# Substitutions in a nanobody against 4a-hydroxytetrahydrobiopterin dehydratase

A tryptophan, set in a helix rich in glutamates, marked the binding site on 4a-hydroxytetrahydrobiopterin dehydratase from Alicyclobacillus. All structures and binding effects described here were computed, not measured.

Target sequence: MDTPVIEEVLQEWLQEHRDWSRQDKRIRKRFRFKTFPESIQFVNQVAEIAEEHNHHPFIQIDFRVVTLELTSWHARGITVLDLQLADKYDALVED

Starting nanobody: QVQLVESGGGLVQPGGSLRLSCAASGFTGDNVIIAWFRQAPGKEREGVSWLNIRNGSPTYVDSVKDRFTISRHNANNTVYLQMNMLKPEDTAIYYCAAFRLLRISPKYLILFYWGQGTQVTVSS

Predicted structure:
């Protein structure tokens, strides 16, 4: 799990997850909410998932917008765990 | 149950050749990428070569291009890494890995599997 994904896997994942973008060795997505309390609730849910997996995203909160960035420092790149966690964060806001 | 079993490692002199095998079993479906990674002493694991099973497309990192060839036997799920013109810097534990890419609408799932690794030592 602590090995960077091969480039082909990353590119295929990004094609299936168009709201996520890649910046060098990080993946990033902005989540927009109707109210500030909703954005904070999302951050709390993200924190629970991050603690469960002992792997934490960068979190930036700009009022009703939450930006998540994921990478694996030990692997110096994007790992399968980063992609799996991104999927879990998406699930928090999907119907 | 998915299993990856590597074989073919060993000790070889510089300039020599080895052929690694990865016997992959337990996969259903065909959206799989089989990859070889290696980990040299004191270094992180790095991808070396991979094969997209659906379309047969091979990929190589620059350091092994023209020396290594990845292939598979069409009749079974065995993937080979033919390593020629081996150098001391190719010394590493070589791991077979599989990425299984599943679409479970609306989700996209990546499953990842490792083999146990096989030692390749290039030394006089």
């Amino acid at each position: 799990m602590d090995t960077p994904v091969i480039e082909e896997v990353l590119q295929e994942w990004l094609q299936e997850h168009r709201d996520w973008s890649r910046q060098d060795k990080r993946i990033r997505k902005r989540f927009r909410f109707k109210t500030f309390p909703e954005s904070i609730q999302f951050v709390n849910q993200v924190a629970e998932i991050a603690e469960e997996h002992n792997h934490h995203p960068f979190i930036q909160i700009d009022f009703r917008v939450v930006t998540l960035e994921l990478t694996s420092w030990h692997a110096r790149g994007i790992t399968v765990l980063d992609l799996q966690l991104a999927d879990k964060y998406d699930a928090l806001v999907e119907d | 149950q998915v299993q990856l079993v590597e074989s073919g490692g060993g000790l070889v002199q510089p300039g020599g050749s080895l052929r690694l095998s990865c016997a992959a079993s337990g996969f259903t479906g065909d959206n799989v990428i089989i990859a070889w990674f290696r980990q040299a002493p004191g270094k992180e694991r790095e991808g070396v070569s991979w094969l997209n099973i659906r379309n047969g497309s091979p990929t190589y990192v620059d350091s092994v291009k023209d020396r290594f060839t990845i292939s598979r036997h069409n009749a079974n799920n065995t993937v080979y890494l033919q390593m020629n013109m081996l150098k001391p810097e190719d010394t590493a534990i070589y791991y077979c890995a599989a990425f299984r890419l599943l679409r479970i609408s609306p989700k996209y799932l990546i499953l990842f599997y490792w083999g146990q690794g096989t030692q390749v030592t290039v030394s006089s």

Numbering runs sequentially along each chain, without antibody conventions. Every substitution was made in the binder, on the best design so far, and the partners named for it belong to the target.

## Asn31 to Ser, Leu101 to Tyr, Tyr108 to Leu

Asn31 in CDR1 grazed the target's Glu12. In CDR3, Leu101 lay against Glu12, while Tyr108 hydrogen-bonded to it and touched Trp13, Glu16 and His17.

This variant was predicted to bind about as well as the starting design, which was retained. Tyr101 reached Val9 and hydrogen-bonded to Glu12, Leu108 kept only Glu16, and Ser31 had no stable partner. Gains and losses may have cancelled.

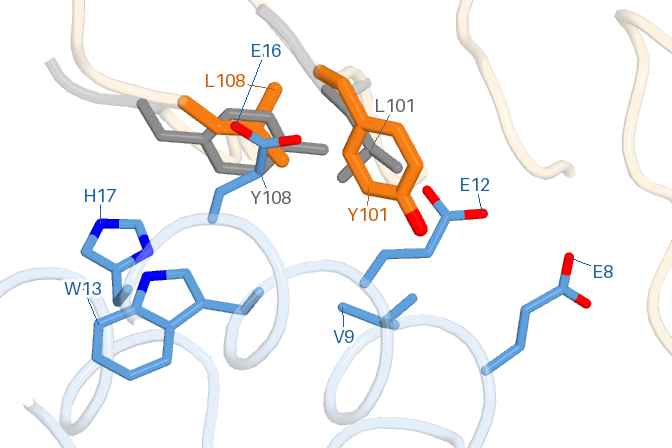
Tyr108 to Leu and Leu101 to Tyr near Glu12, Trp13 and Glu16, with old side chains gray, new ones orange and target residues blue. In every panel, a dashed line is a polar contact in that particular model; the text goes by what most predictions agree on, which may be fewer bonds.

## Arg103 to Gly, Lys107 to Val

These CDR3 residues formed salt bridges, Arg103 with the target's Glu16 and Lys107 with Glu94.

Given both substitutions, the model expected diminished binding, and they were dropped. The variant could not be placed reliably. Removing two positive charges probably weakened attraction to this acidic surface.

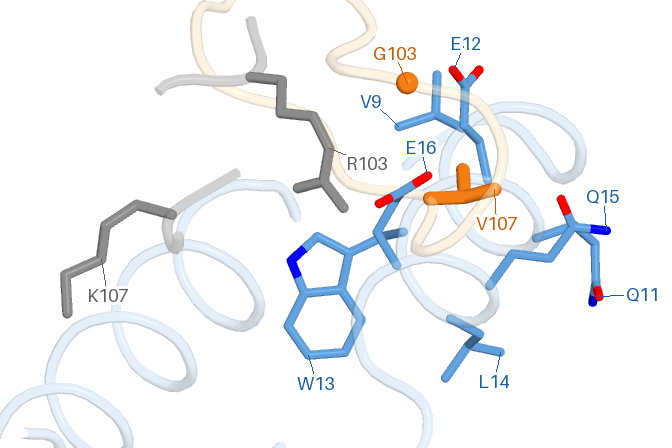
Lys107 to Val and Arg103 to Gly, overlaid on the earlier pose near Glu12 and Glu16.

## Thr59 to Glu

Thr59 in CDR2 only brushed the target's Glu8.

Predicted binding fell, so threonine stayed. No dependable arrangement emerged, plausibly because the new carboxylate repelled that of Glu8.

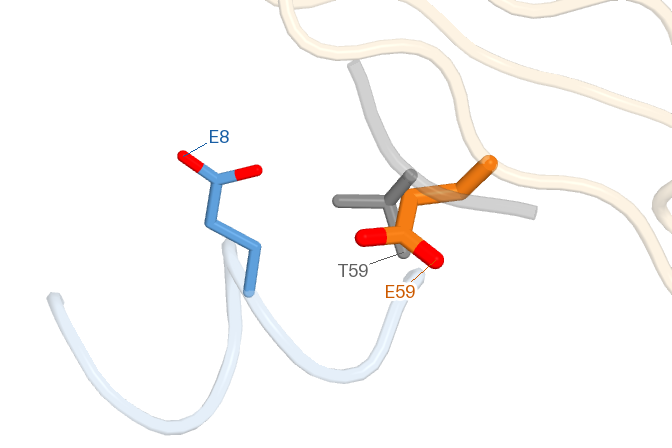
Thr59 to Glu beside the target's Glu8.

## Asn31 to Glu, Phe99 to Ser, Pro106 to Ala

Phe99 in CDR3 covered the target's Val5, Ile6, Val9 and Val80. Asn31 and Pro106 made marginal contact with Glu12 and Glu94, respectively.

Carrying these substitutions, the binder was impaired in modelled binding, and none was kept. Its position was uncertain. Either the lost ring or the acid added near Glu12 could have been responsible.

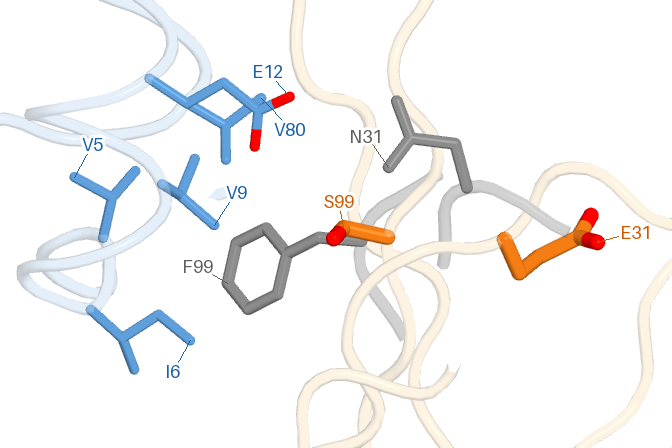
Phe99 to Ser and Asn31 to Glu, overlaid on the earlier pose near Ile6, Val9, Glu12 and Val80.

## Phe112 to Arg

Phe112, late in CDR3, rested on the target's Val80.

The prediction suggested tighter binding, making this variant the best design so far. Arg112 still touched Val80 and added a hydrogen bond to the backbone of Met1. The contact with Val80 evidently did not require a ring.

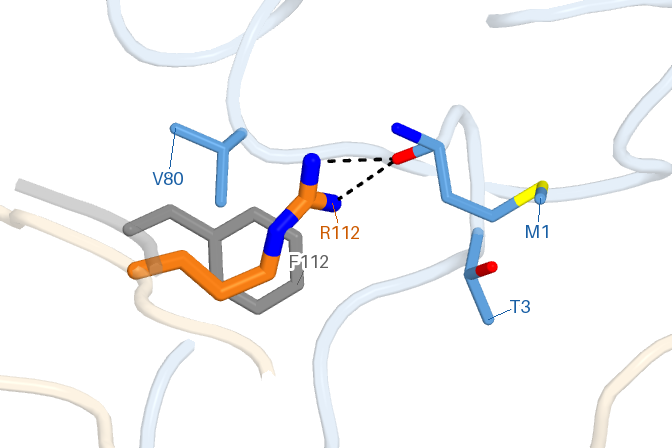
Phe112 to Arg near Met1, Thr3 and Val80.

## Ser57 to Arg, Leu101 to Phe, Lys107 to Arg, Tyr108 to Thr

Ser57 in CDR2 had no regular partner. Leu101 touched the target's Glu12, Lys107 now only skimmed Asp87 and Glu94, and Tyr108 lay across Trp13, Glu16 and His17.

Per the model, binding moved upward, and all four were carried forward. Phe101 covered Val9 and Glu12, and Arg107 formed salt bridges with Asp90 and Glu94. Thr108 made only faint contacts, and Arg57 no steady ones. Broader packing and better charge pairing may both have helped.

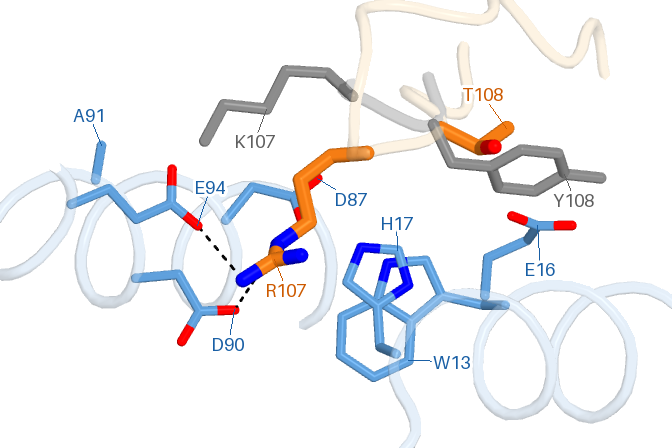
Lys107 to Arg and Tyr108 to Thr near Trp13, Glu16, Asp90 and Glu94.

## Arg112 to Val

In this design, Arg112 paired with the target's Asp2, hydrogen-bonded to the Thr3 backbone and touched Val80.

This variant was a better predicted binder and became the best design so far. Val112 kept only Val80. Elsewhere, the binder's Phe101 gained Trp13, Arg45 reached Thr3 and Arg107 bonded to the Asp87 backbone, although Ile110 lost Val9. A compact side chain may have let the loop settle more favorably than either phenylalanine or arginine had.

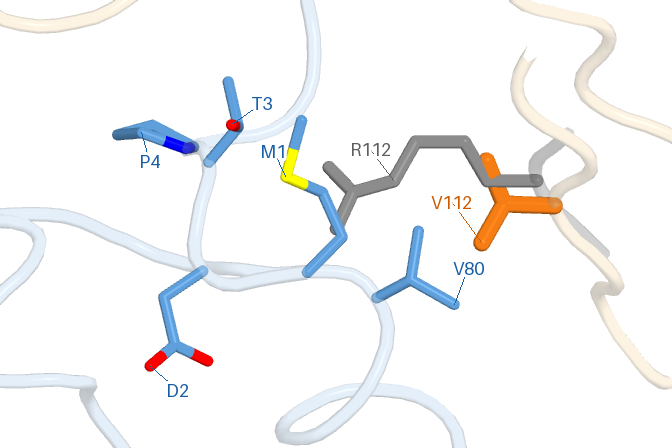
Arg112 to Val near Asp2, Thr3 and Val80.

## Ile33 to Leu, Phe101 to Tyr, Arg107 to Leu, Leu111 to Ile

Ile33 in CDR1 contacted the target's Glu8 and Val9, and Phe101 spanned Val9, Glu12 and Trp13. Arg107 engaged Asp87 and Glu94, while Leu111 scarcely reached Gln84.

The model expected greatly diminished binding, and the set was discarded. No trustworthy complex was obtained. Losing the charge at 107 was a plausible cause, but it could not be separated from the other changes.

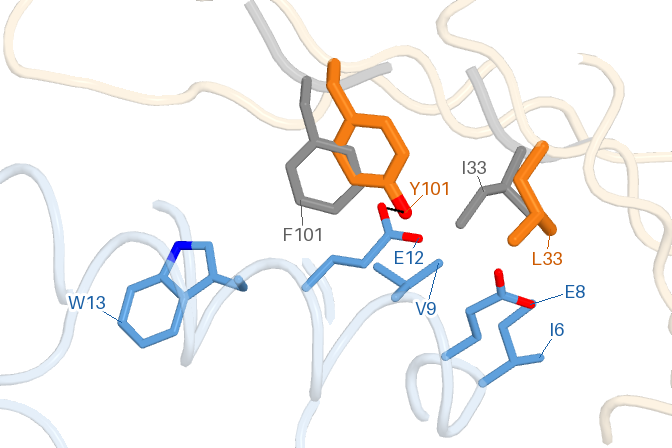
Phe101 to Tyr and Ile33 to Leu near Glu8, Val9, Glu12 and Trp13.

## Asn55 to Arg

Asn55 in CDR2 made no lasting contact with the target.

Computed binding was essentially preserved, and the substitution was not adopted. Arg55 formed a salt bridge with Glu12, but the binder's Phe99 lost Ile6 and Arg107 lost packing against Asp87. An extra salt bridge did not guarantee a predicted gain.

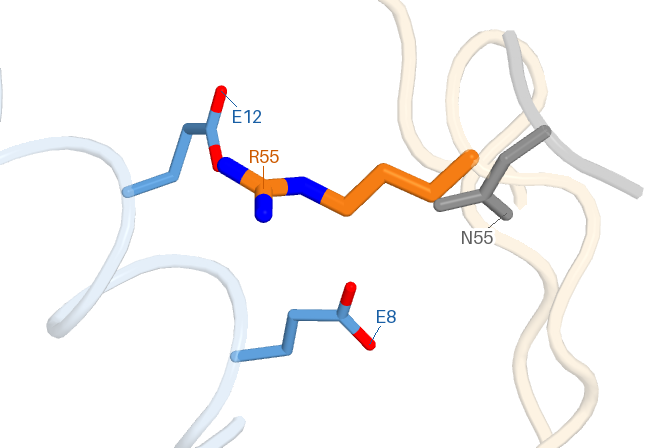
Asn55 to Arg near Glu8 and Glu12.

## Phe99 to Gly

Phe99 sat on the target's Ile6, Val9 and Val80.

Without its ring, the binder was severely impaired in predicted binding, so phenylalanine remained. The model found no convincing placement. Glycine presumably left this nonpolar patch uncovered and loosened the loop, consistent with the earlier variant containing Ser99.

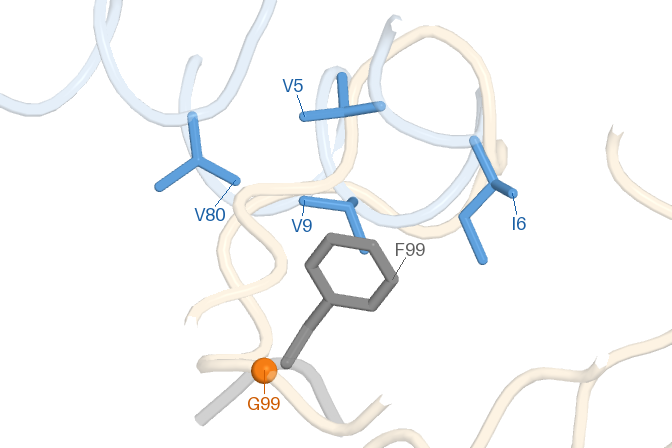
Phe99 to Gly, overlaid on the earlier pose near Ile6, Val9 and Val80.

## Leu109 to Ile

Leu109 in CDR3 leaned on the target's Asp87.

Taken alone, this substitution was expected to leave binding about the same, and it was set aside. Ile109 barely reached Asp87, the binder's Arg107 lost its contacts there, and Arg103 lost its salt bridge to Glu16. These losses apparently mattered little overall.

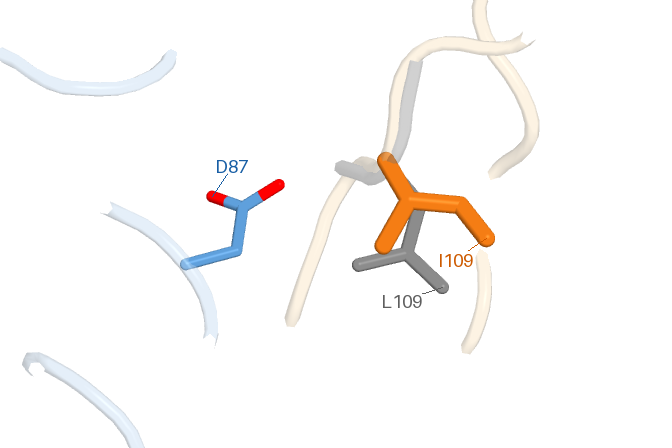
Leu109 to Ile beside the target's Asp87.

## Arg107 to Met

Arg107 formed a salt bridge with the target's Glu94, lay against Asp87 and hydrogen-bonded to its backbone.

Per the model, binding moved sharply downward, and arginine was retained. Met107 kept only the packing on Asp87. The binder's Phe101, Thr108 and Ile110 also lost contacts, though Ile110 regained Val9. Methionine is long but uncharged, which suggested that this position needed a positive, hydrogen-bonding tip.

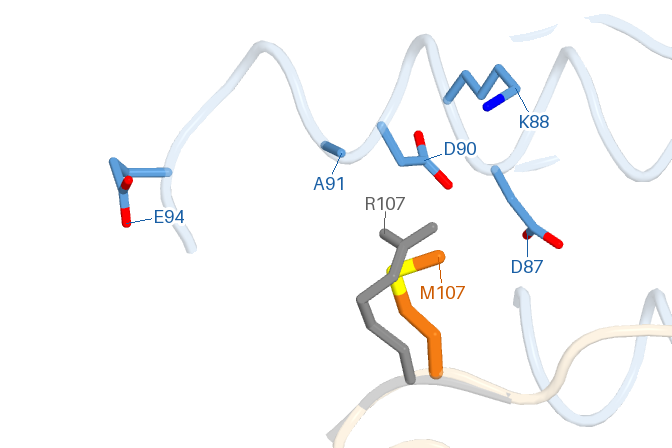
Arg107 to Met near Asp87, Asp90 and Glu94.

## Phe101 to Trp

Phe101 lay across the target's Val9, Glu12 and Trp13.

This variant was a worse predicted binder than the best design so far and was dropped. Trp101 missed Trp13, while the binder's Arg54 lost its salt bridge to Glu12 and Arg107 lost Asp87. The larger ring probably fitted less well and disturbed its neighbors.

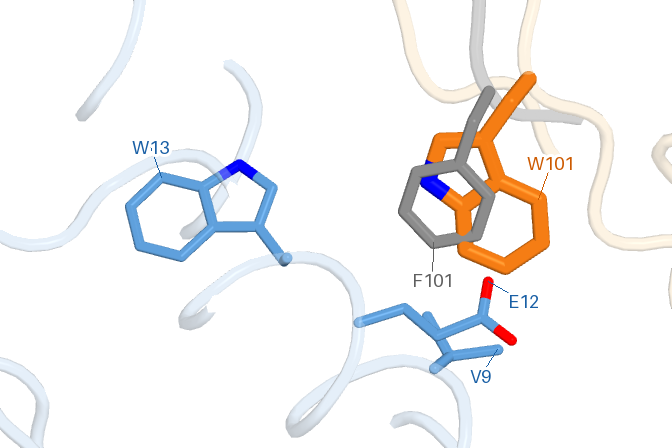
Phe101 to Trp against Val9, Glu12 and Trp13.

## Leu109 to Ile, Ile110 to Leu

Leu109 touched the target's Asp87. Ile110 nestled among Trp13, Val80 and Leu83, with a backbone hydrogen bond to Gln84.

Given this pair, the model expected improved binding, and both were kept. Ile109 stayed on Asp87, while Leu110 contacted Val9 and Leu83 and made backbone hydrogen bonds to Gln84 and Asp87. The binder's Arg107 traded Asp87 for Ala91. Since Ile109 alone had made little difference, the gain probably came from leucine's fit at 110, perhaps aided by its neighbor.

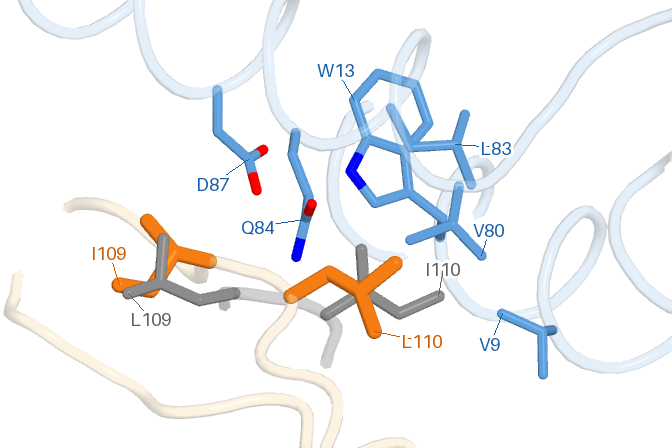
Ile110 to Leu and Leu109 to Ile near Val9, Leu83, Gln84 and Asp87.

## Pro106 to Tyr

Pro106 in CDR3 just grazed the target's Glu94.

Predicted binding held roughly level, and proline stayed. Tyr106 found no consistent partner, so its ring seemingly added nothing to the interface.

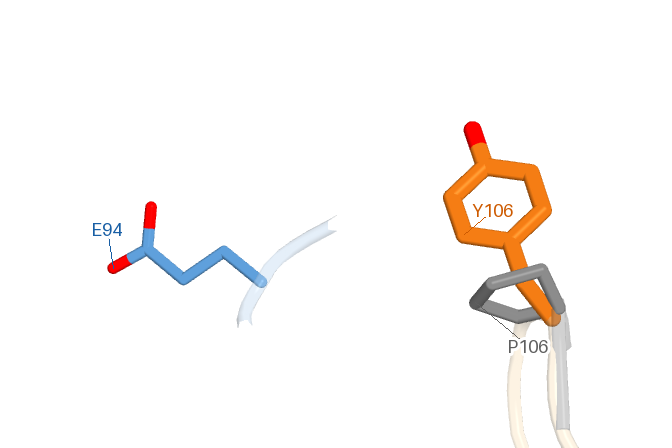
Pro106 to Tyr near the target's Glu94.

## Leu110 to His

Leu110 lay between the target's Val9 and Leu83, its backbone bonded to Gln84 and Asp87.

Carrying histidine, the binder was greatly impaired in modelled binding, so leucine was retained. His110 touched only Trp13, and the binder's Asn31 and Ile33 lost contacts with Glu12 and Val9, respectively. A polar ring likely suited this hydrophobic spot poorly.

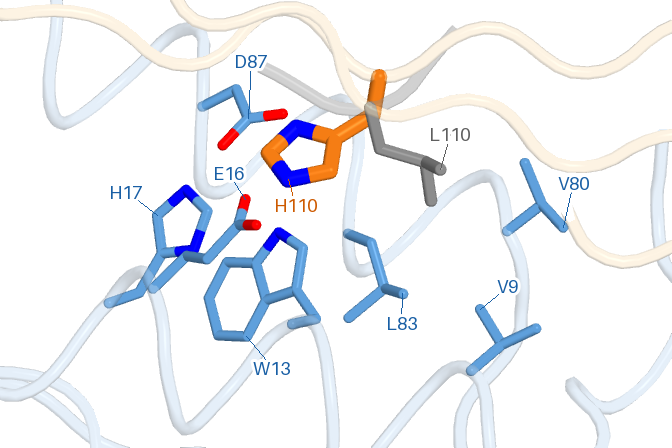
Leu110 to His among Val9, Trp13, Leu83 and Asp87.

## Arg54 to Ser, Arg103 to Gly

Arg54 in CDR2 formed a salt bridge with the target's Glu12, whereas Arg103 now hardly reached Glu16.

The prediction pointed to looser binding, and neither substitution was kept. Both new residues lacked stable partners, and the binder's Leu110 lost its bond to Gln84. Again, removing positive charge probably hurt, though the two contributions were not separated.

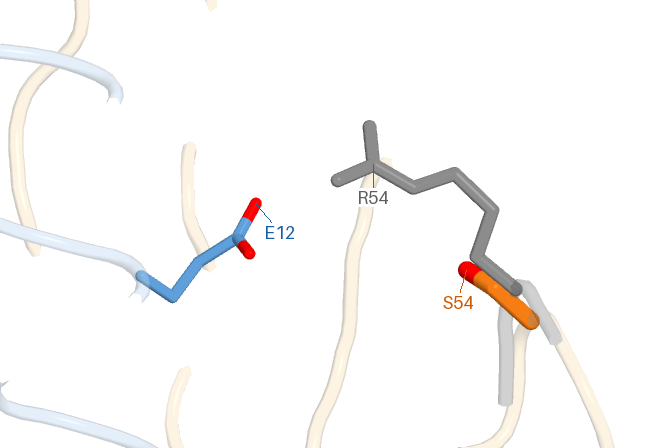
Arg54 to Ser beside the target's Glu12.

## Ile34 to Met, Asn55 to Arg, Ser105 to Gly

None of these residues, in CDR1, CDR2 and CDR3 respectively, had a persistent contact with the target.

Per the model, binding moved upward, and all three were adopted. Arg55 packed against Glu12, formed a salt bridge with it and hydrogen-bonded to Gln15. The binder's Asn52 also bonded to Glu12 as Asn31 let go. Met34 and Gly105 still had no steady partners. Arg55 alone had made little predicted difference in an earlier design, so the contacts could not settle which substitution mattered.

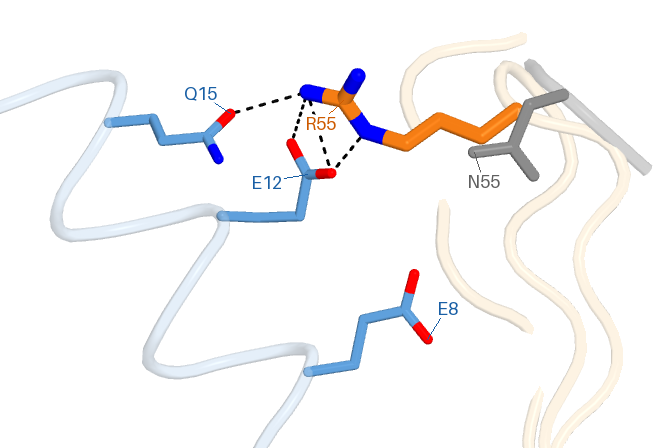
Asn55 to Arg near Glu8, Glu12 and Gln15.

## What the target wants from a binder

That variant was the best overall, with a confidently modelled interface and far better predicted binding than the starting nanobody.

Final sequence: QVQLVESGGGLVQPGGSLRLSCAASGFTGDNVIMAWFRQAPGKEREGVSWLNIRRGRPTYVDSVKDRFTISRHNANNTVYLQMNMLKPEDTAIYYCAAFRFLRIGPRTILLVYWGQGTQVTVSS

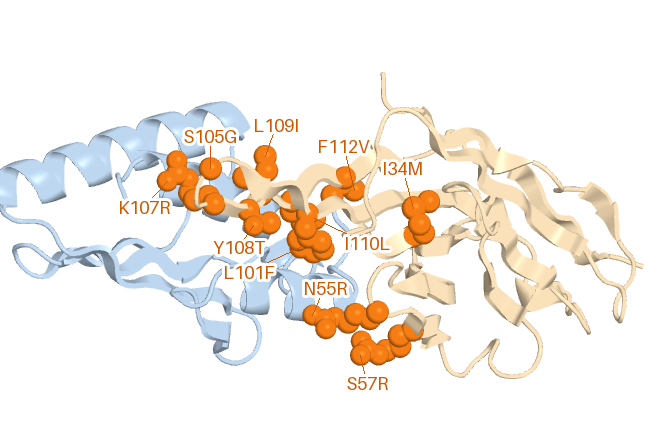
The final complex, with the target pale blue, the binder pale orange and side chains that differ from the start as orange spheres.

The predictions favored a closely fitted nonpolar center built from the binder's CDR3. Phe99 covered the target's Ile6, Val9 and Val80, and Phe101 spanned Val9, Glu12 and Trp13. Leu110 met Val9 and Leu83 while its backbone bonded to Gln84 and Asp87, and a small valine at 112 suited Val80.

Around that center, the predictions favored positive charge. In the final model, the binder's Arg107 lay against Asp90 and Ala91 and paired with Asp95. In CDR2, Arg54 and Arg55 paired with Glu12 and Arg57 with Glu8, although none of these three was shown to help alone. The binder's positions 106 and 109 tolerated the replacements tried singly.

The predictions argued against removing the ring at 99, enlarging 101 to tryptophan, placing histidine at 110, neutralizing 107, or putting an acid at 59 beside the target's Glu8.